User: The target is a Sel1 repeat family protein from Endozoicomonas.

Target sequence: MSLNKKCQGGILAITLLFSLSGWAADFTSLLKQAKSGDEQAMLEAGSLLITGKAKPDSAKQTLSLLEPLVAKGNVQAELMLGKAYRDGLGGVAKDTGKGFELIELAAGRQGKNAEAQYELGKSYYKGVGTDTNLIAAYMWTSLSLDDSEGDFIPAARKQKQALSEMLNSAQRSKANELVSQIKTVYLK

Starting nanobody, numbered sequentially along the chain: QVQLVESGGGLVQAGDSLRLSCAASGRISSVRYMGWFRQAPGKERERVASIFLRLGSLDYADSVKGRFTISRDNAKRTLYLQMNTLKPEDTAVYYCAALDFGFNIYWGQGTQVTVSS

Structure prediction before any mutation:
Amino acid sequence: MSLNKKCQGGILAITLLFSLSGWAADFTSLLKQAKSGDEQAMLEAGSLLITGKAKPDSAKQTLSLLEPLVAKGNVQAELMLGKAYRDGLGGVAKDTGKGFELIELAAGRQGKNAEAQYELGKSYYKGVGTDTNLIAAYMWTSLSLDDSEGDFIPAARKQKQALSEMLNSAQRSKANELVSQIKTVYLK
Amino acid sequence: QVQLVESGGGLVQAGDSLRLSCAASGRISSVRYMGWFRQAPGKERERVASIFLRLGSLDYADSVKGRFTISRDNAKRTLYLQMNTLKPEDTAVYYCAALDFGFNIYWGQGTQVTVSS
């Protein structure tokens, strides 16, 4: 594809080449597929509602797309719904405790979601839905960067650097020990 | 400080069932996660089944899905692993583990499960 340097622009341009009417038809089509049980369509429709690219009819619309996937242990749906509760997205009323629980679940599933690990680290760092815990924040942020890819990586690196400066050497040593233990036993 | 004691291991034949128990004591109100792990000879310890205690969410290794069931009796402070349709490859030492708020990991001593063909 001639979109290498243009891939950021090409991906955005492909998205931007769709008119608003084309965007609305895309969401309507996703909803039809989601109603037929297409799980990828449920995730994609839910993502559009959570990111504000589509307007929810109500919180119930967003929940009906994501809750069945959460019940099946779908890690991406757990993270999406967790962020929705934490930040009040997709028409979902803010509930930071419930948001934290879902993000923690997504992050703790067997080897599945580095982005959820970053978001859990952020929750501990900012004290959202949980008390601030800088050792836990550093641990989960470090785990999120272990052989990982994704758009969250630059933010995760900045977060780890900030946390490293806030912790003393004993606290960093403790967090690194926990990373090793969690990685080899709990998350393997 | 959490103490975990496994029981219920033994020698069985392929196709048999076993039920493992893990009795928990100490500051168990601080535990957020419990699970069963196993280590076969010459292999690394692996997660078998686990429970996130607040949400009640379960996680199973692919190799045991549909055959093993994790459950909990809160009144007895006991975690169970029901192992059905056992195979020789399930032979291992089985460990109970708990994770607390501070991310401290507590292990039981392990119980041997041996499945003969």

Reply: All structures and binding effects here are computed, not measured.

User: The binder's Tyr33, in CDR1, rests against the target's Tyr186. Does Y33L improve predicted affinity?

Reply: Yes, predicted affinity improves, and this mutant becomes the template. Leu33 only grazes Tyr186. Elsewhere, the binder's Phe52 loses Tyr186, while its Asp59 packs against the target's Arg109. The contacts do not readily explain the gain, though the tyrosine hydroxyl may be unwelcome here.

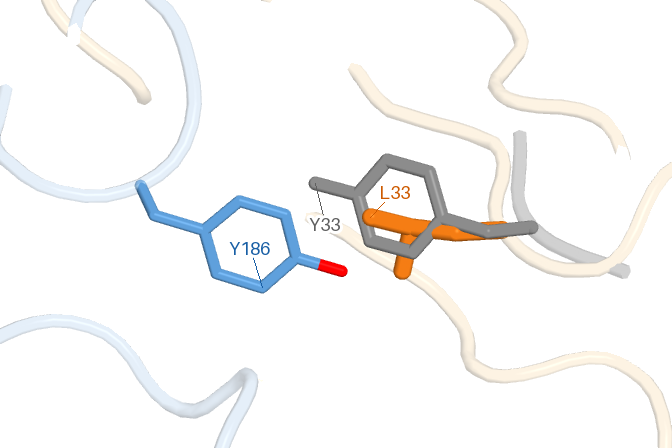
Y33L beside the target's Tyr186, with the old side chain gray, the new one orange and target residues blue. Each close-up shows one of several predicted models, with close polar atoms joined by dashes; the text counts only contacts that most of the models share.

User: Leu99 in CDR3 touches the target's Ile182 and Tyr186. Characterise the binding outcome of L99I.

Reply: Predicted binding is unchanged, so the template keeps Leu99. Isoleucine holds on to Tyr186 and trades Ile182 for Val185. One hydrophobic contact replaces another, which probably evens out.

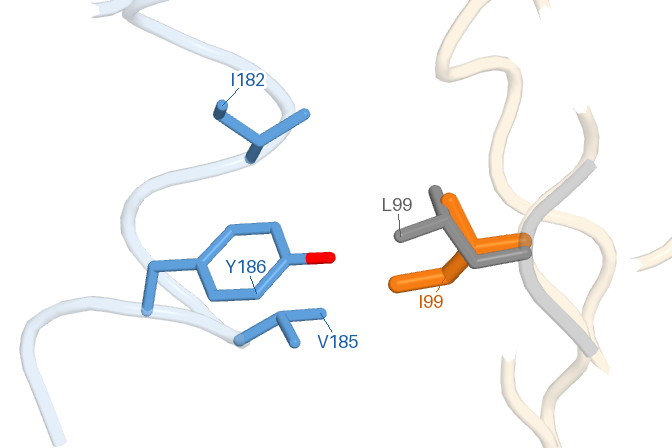
L99I with the target's Ile182, Val185 and Tyr186.

User: In CDR2, Leu55 lies against the target's Glu101, Leu102 and Leu105, while Asp59 forms a salt bridge with Arg109 and a hydrogen bond to the Gln110 backbone. Ile105 in CDR3 touches the target's Gln181 and Val185. What is the verdict on L55K/D59L/I105L?

Reply: Very unfavourable; predicted binding falls sharply, and the template stands. The mutant has no reliable pose from which to read contacts. Leucine cannot form the salt bridge, and lysine brings charge to a partly hydrophobic patch, but no single substitution can be blamed.

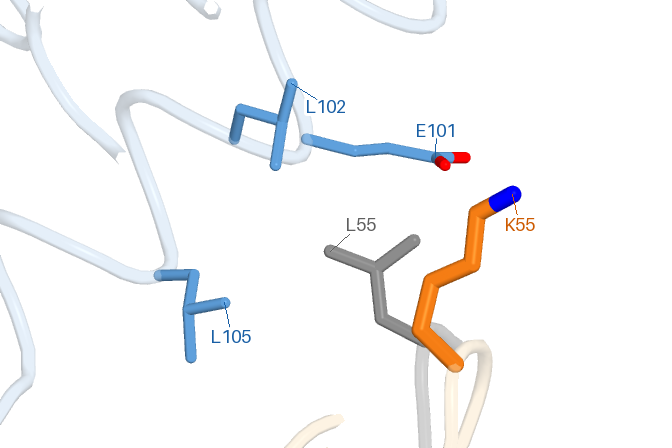
L55K, overlaid on the template's pose, with the target's Glu101, Leu102 and Leu105.

User: Phe103 in CDR3 nestles among the target's Ala136, Met139, Trp140 and Ile182, and Ile105 meets Gln181 and Val185. Is F103S/I105F a downgrade from the template?

Reply: Yes, a large predicted downgrade, so it is dropped. Ser103 touches Met139 and hydrogen-bonds to Trp140, but loses Ala136 and Ile182. The binder's Phe105 reaches Gln181, Ile182 and Tyr186, leaving Val185, and its Leu99 loses Tyr186. Despite some new contacts elsewhere, serine may underfill its hydrophobic site, or the new ring may disturb neighbouring packing.

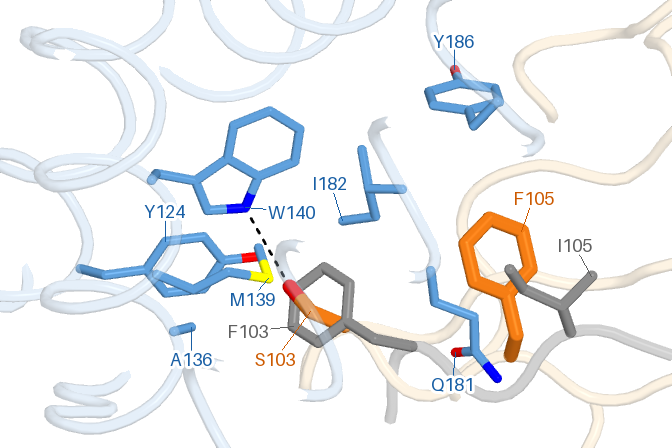
F103S/I105F with target residues including Met139, Trp140, Gln181, Ile182 and Tyr186.

User: Arg32 in CDR1 makes a salt bridge with the target's Glu104 and a hydrogen bond to Tyr124. The backbone of Leu58 in CDR2 hydrogen-bonds to the target's Arg109. Does R32Y/L58Y raise affinity?

Reply: No, predicted affinity drops steeply, and neither substitution is kept. The complex cannot be modelled with confidence. Losing the positive charge opposite Glu104 is a plausible cause, since a backbone bond at position 58 could survive a new side chain, but the effects are not separated.

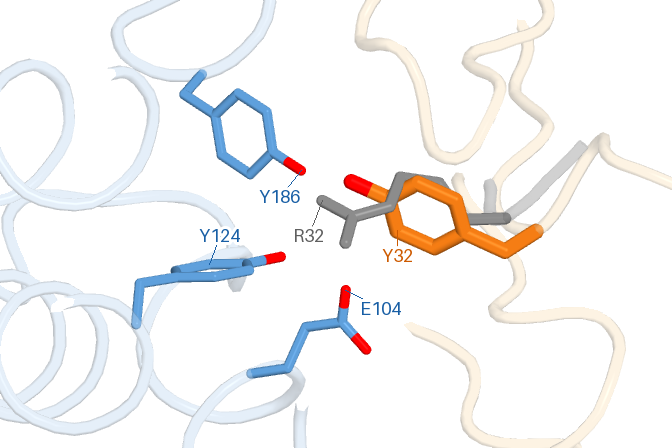
R32Y, overlaid on the template's pose, with the target's Glu104, Tyr124 and Tyr186.

User: Ser57 in CDR2 sits against the target's Leu105. How would you describe binding with S57N?

Reply: Severely impaired in the prediction, so serine stays. Asn57 still touches Leu105, and the contacts alone do not account for the loss. A larger polar group may fit poorly against that leucine.

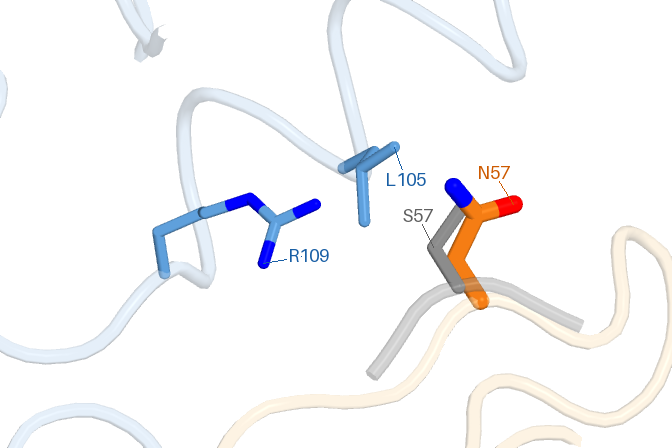
S57N with the target's Leu105 and Arg109.

User: Ser57 contacts the target's Leu105, and Asp59 engages Arg109 and the Gln110 backbone. What verdict would you give S57D/D59A?

Reply: Strongly unfavourable; computed binding goes far down, and the template is unchanged. No dependable pose emerges. The mutant removes the carboxylate that pairs with Arg109 and places one beside a hydrophobic leucine. Either could be costly.

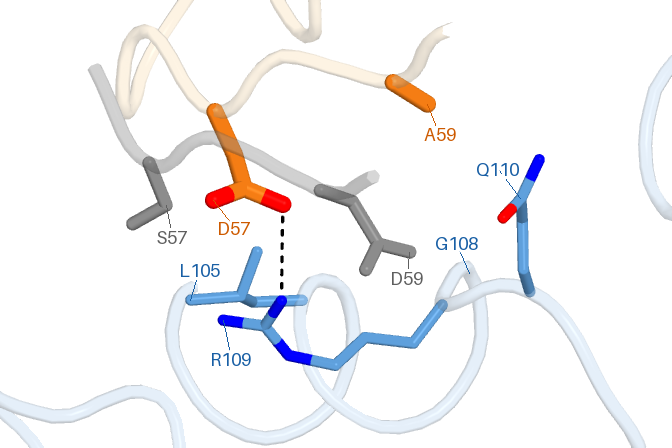
S57D/D59A with the target's Leu105, Gly108, Arg109 and Gln110.

User: The binder's Ile105 leans on the target's Gln181 and Val185. Should I105M be considered a downgrade?

Reply: Yes, a predicted downgrade, and isoleucine stays. Met105 contacts Tyr186 instead of Gln181 and Val185. A compact side chain that branches near the backbone probably fits this helix face better than a long, flexible one.

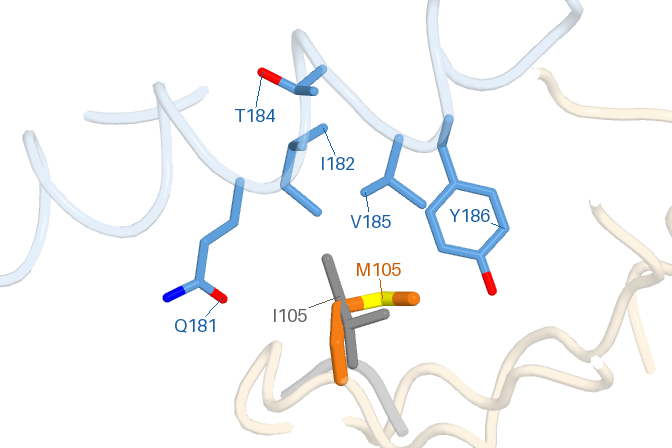
I105M with the target's Gln181, Ile182, Thr184, Val185 and Tyr186.

User: Gly102 in CDR3 has no lasting contact with the target. Does G102D improve affinity?

Reply: No, predicted affinity is steady, and the template keeps glycine. Asp102 also stays clear of the target, which likely explains why the charge is tolerated. The binder's Asp59 adds packing against Gln110, to no evident benefit.

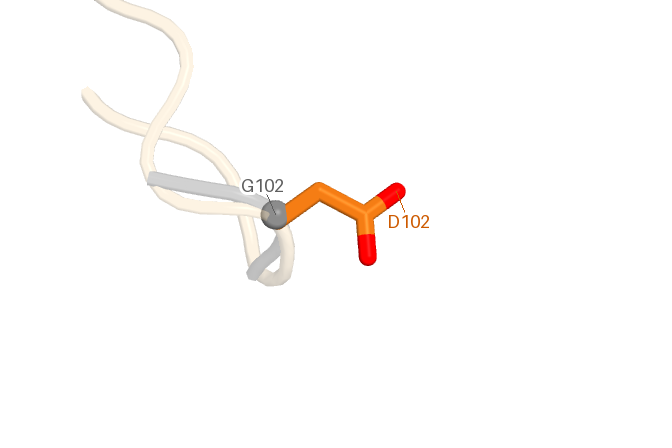
G102D, with no target residue near enough to be drawn.

User: Leu33 grazes the target's Tyr186, Ser57 touches Leu105, and Leu99 contacts Ile182 and Tyr186. Characterise the outcome of L33F/S57A/L99V.

Reply: Predicted binding improves, and all three substitutions enter the template. Phe33 packs against Val185 and Tyr186, Ala57 keeps Leu105, and Val99 shifts to Val185. The binder's Arg54 also gains a salt bridge with Glu104, and its Ile105 reaches Ile182. Phenylalanine may restore ring packing without tyrosine's hydroxyl, while alanine offers Leu105 a small nonpolar partner. The credit belongs to the combination.

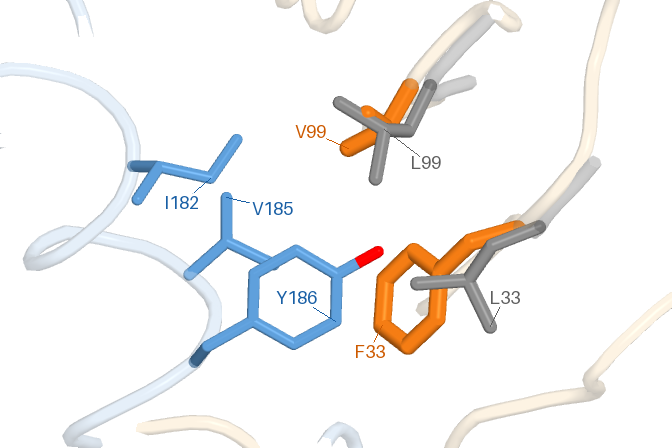
L33F and L99V with the target's Ile182, Val185 and Tyr186.

User: Leu55 now touches the target's Glu101 and Leu105, and Ala57 also meets Leu105. What is your verdict on L55H/A57F?

Reply: Very unfavourable; modelled binding declines sharply, so both are discarded. His55 loses Glu101 and only brushes Leu105, while Phe57 spreads across the target's Gly73, Leu105 and Arg109. Histidine may cover this patch less well than leucine, and the phenyl ring may crowd it, consistent with asparagine's poor showing at position 57.

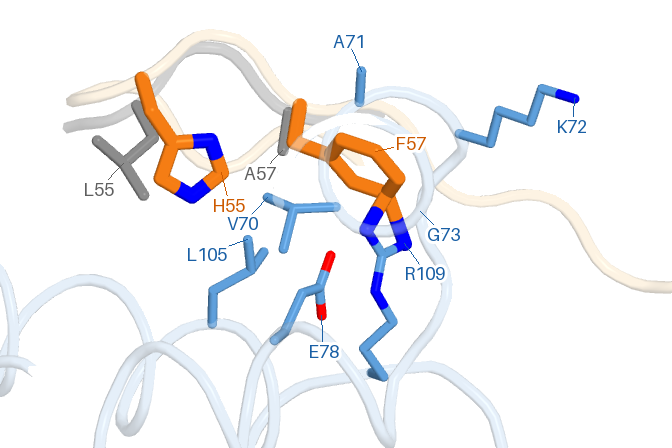
L55H/A57F with target residues including Gly73, Glu78, Leu105 and Arg109.

User: Asp59 pairs with the target's Arg109 and contacts Gln110. Val99 touches Val185, and Ile105 covers Gln181, Ile182 and Val185. Is D59T/V99F/I105A a step down?

Reply: Yes, a large predicted step down, and the template holds. There is no trustworthy pose. The mutant gives up the salt bridge, adds bulk at 99 and removes most of the side chain at 105, so the cause could lie with any of them.

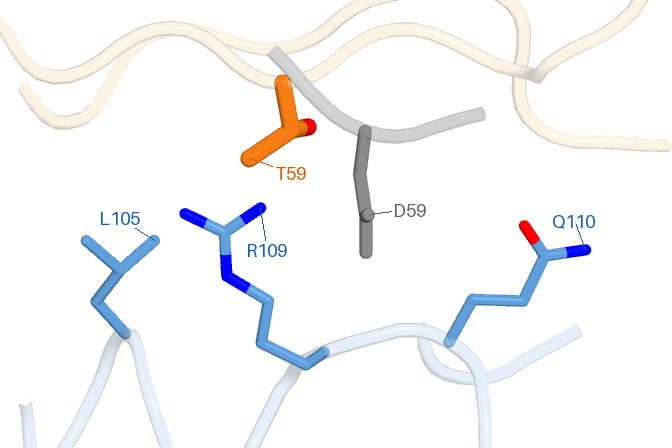
D59T with the target's Leu105, Arg109 and Gln110.

User: Met34 in CDR1 makes no consistent target contact. Does M34I increase affinity?

Reply: No, computed affinity stays about the same, so methionine remains. Ile34 does not engage the target either. This position usually faces a nanobody's core, where another hydrophobic residue can plausibly serve.

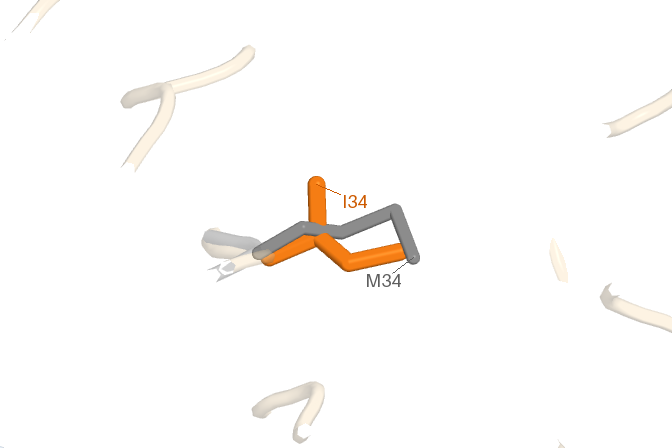
M34I, with no target residue close enough to show.

User: Phe103 is surrounded by the target's Tyr124, Ala136, Met139, Trp140 and Ile182. How does binding fare with F103H?

Reply: It is essentially unchanged in the prediction, and the template retains phenylalanine. His103 keeps Tyr124, Met139 and Trp140, loses Ala136 and Ile182, and adds a hydrogen bond to Trp140. The binder's Arg32 also regains its bond to Tyr124, and Leu55 regains Leu102. Polar bonding may offset the lost packing. Serine formed a hydrogen bond to Trp140 too, so the ring may matter, although that mutant also carried I105F.

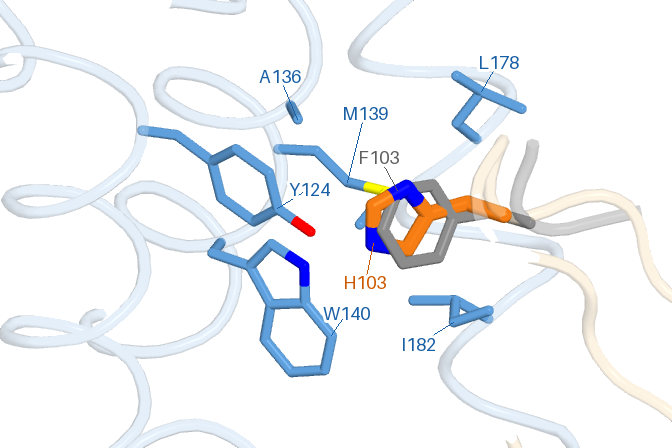
F103H with the target's Tyr124, Ala136, Met139, Trp140, Leu178 and Ile182.

User: In CDR2, Leu53 has no regular target contact, while Arg54 lies against the target's Glu101 and forms a salt bridge with Glu104. What verdict does L53V/R54A get?

Reply: Favourable; predicted binding goes up, and this becomes the template. Val53 stays off the target, and Ala54 still touches Glu101 without the salt bridge. The binder's Arg32 hydrogen-bonds to Tyr124, and Leu55 reaches Leu102, but both contacts also appeared with F103H, without a gain. Arg54 may be redundant because Arg32 already pairs with Glu104, or valine may help the loop settle. Neither substitution is tested alone.

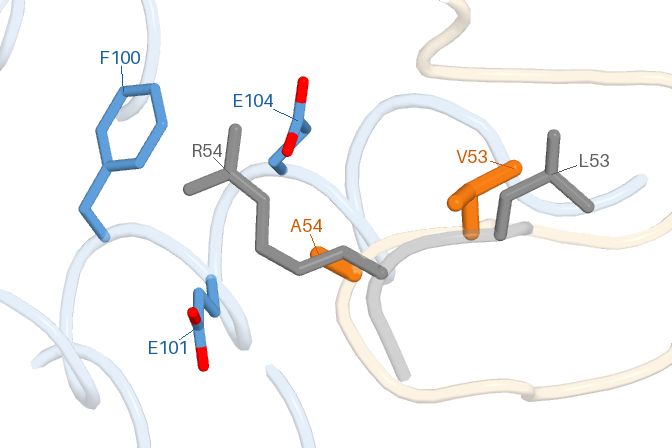
L53V/R54A with the target's Phe100, Glu101 and Glu104.

User: Ser50 in CDR2 has no persistent target contact, and Ile105 rests on the target's Gln181, Ile182 and Val185. Would S50T/I105Q count as a downgrade?

Reply: Yes, a major predicted downgrade, so the template is kept. The mutant cannot be placed confidently on the target. Glutamine is polar and, like methionine, long and flexible, so it may suit this largely hydrophobic patch poorly. A contribution from Thr50 cannot be excluded.

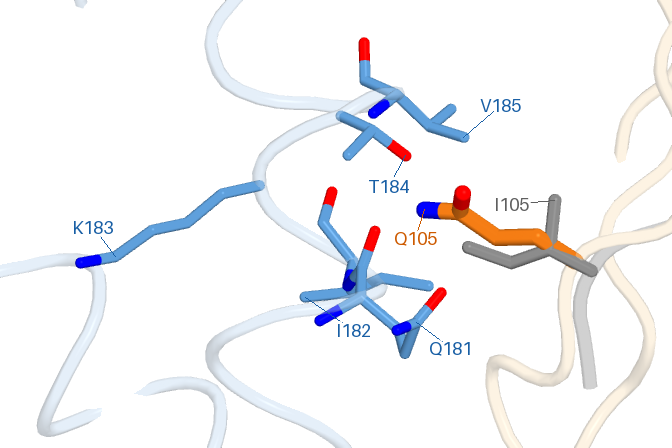
I105Q, overlaid on the template's pose, with target residues including Gln181, Ile182 and Val185.

User: Which design is best overall, and what does this target want from a binder?

Reply: The best is the template carrying Y33F/L53V/R54A/S57A/L99V. It has a confidently modelled interface and far better predicted binding than the starting nanobody.

Final sequence: QVQLVESGGGLVQAGDSLRLSCAASGRISSVRFMGWFRQAPGKERERVASIFVALGALDYADSVKGRFTISRDNAKRTLYLQMNTLKPEDTAVYYCAAVDFGFNIYWGQGTQVTVSS

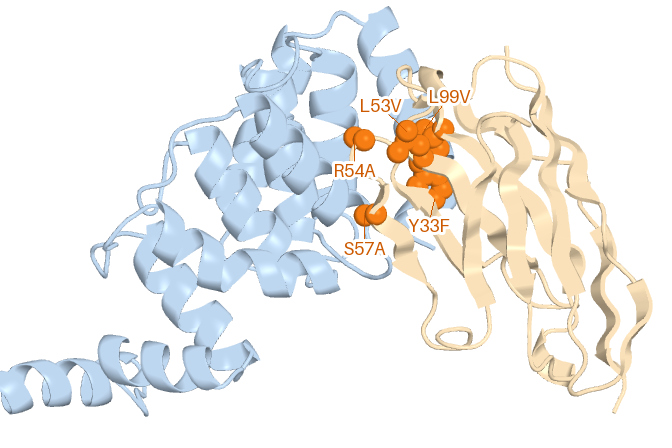
The whole final complex, with the target pale blue, the binder pale orange and the side chains that differ from the start as orange spheres.

The predictions favour hydrophobic cover for the target's Ile182, Val185 and Tyr186, supplied by the binder's Phe33, Val99, Ile105 and framework Phe37. Position 99 accommodates leucine, isoleucine or valine, whereas every mutant that replaces Ile105 fares worse. Position 103 appears to want a ring against the target's Tyr124, Met139 and Trp140, with phenylalanine and histidine about equal.

At the target's Leu105, the predictions favour the binder's Phe52 and Leu55 alongside a small residue at 57, alanine or serine. Around these patches, the binder's Arg32 pairs with Glu104, Asp59 with Arg109 and framework Glu44 with Lys188, while framework Arg47 hydrogen-bonds to Gly108 and Gln110. The framework contacts are untested, and the salt bridge from Arg54 appears dispensable.

The changes to avoid are a larger side chain at 57 and a long, flexible one at 105. Replacing Arg32, Leu55 or Asp59 also accompanies large predicted losses, though only in mutants with other substitutions.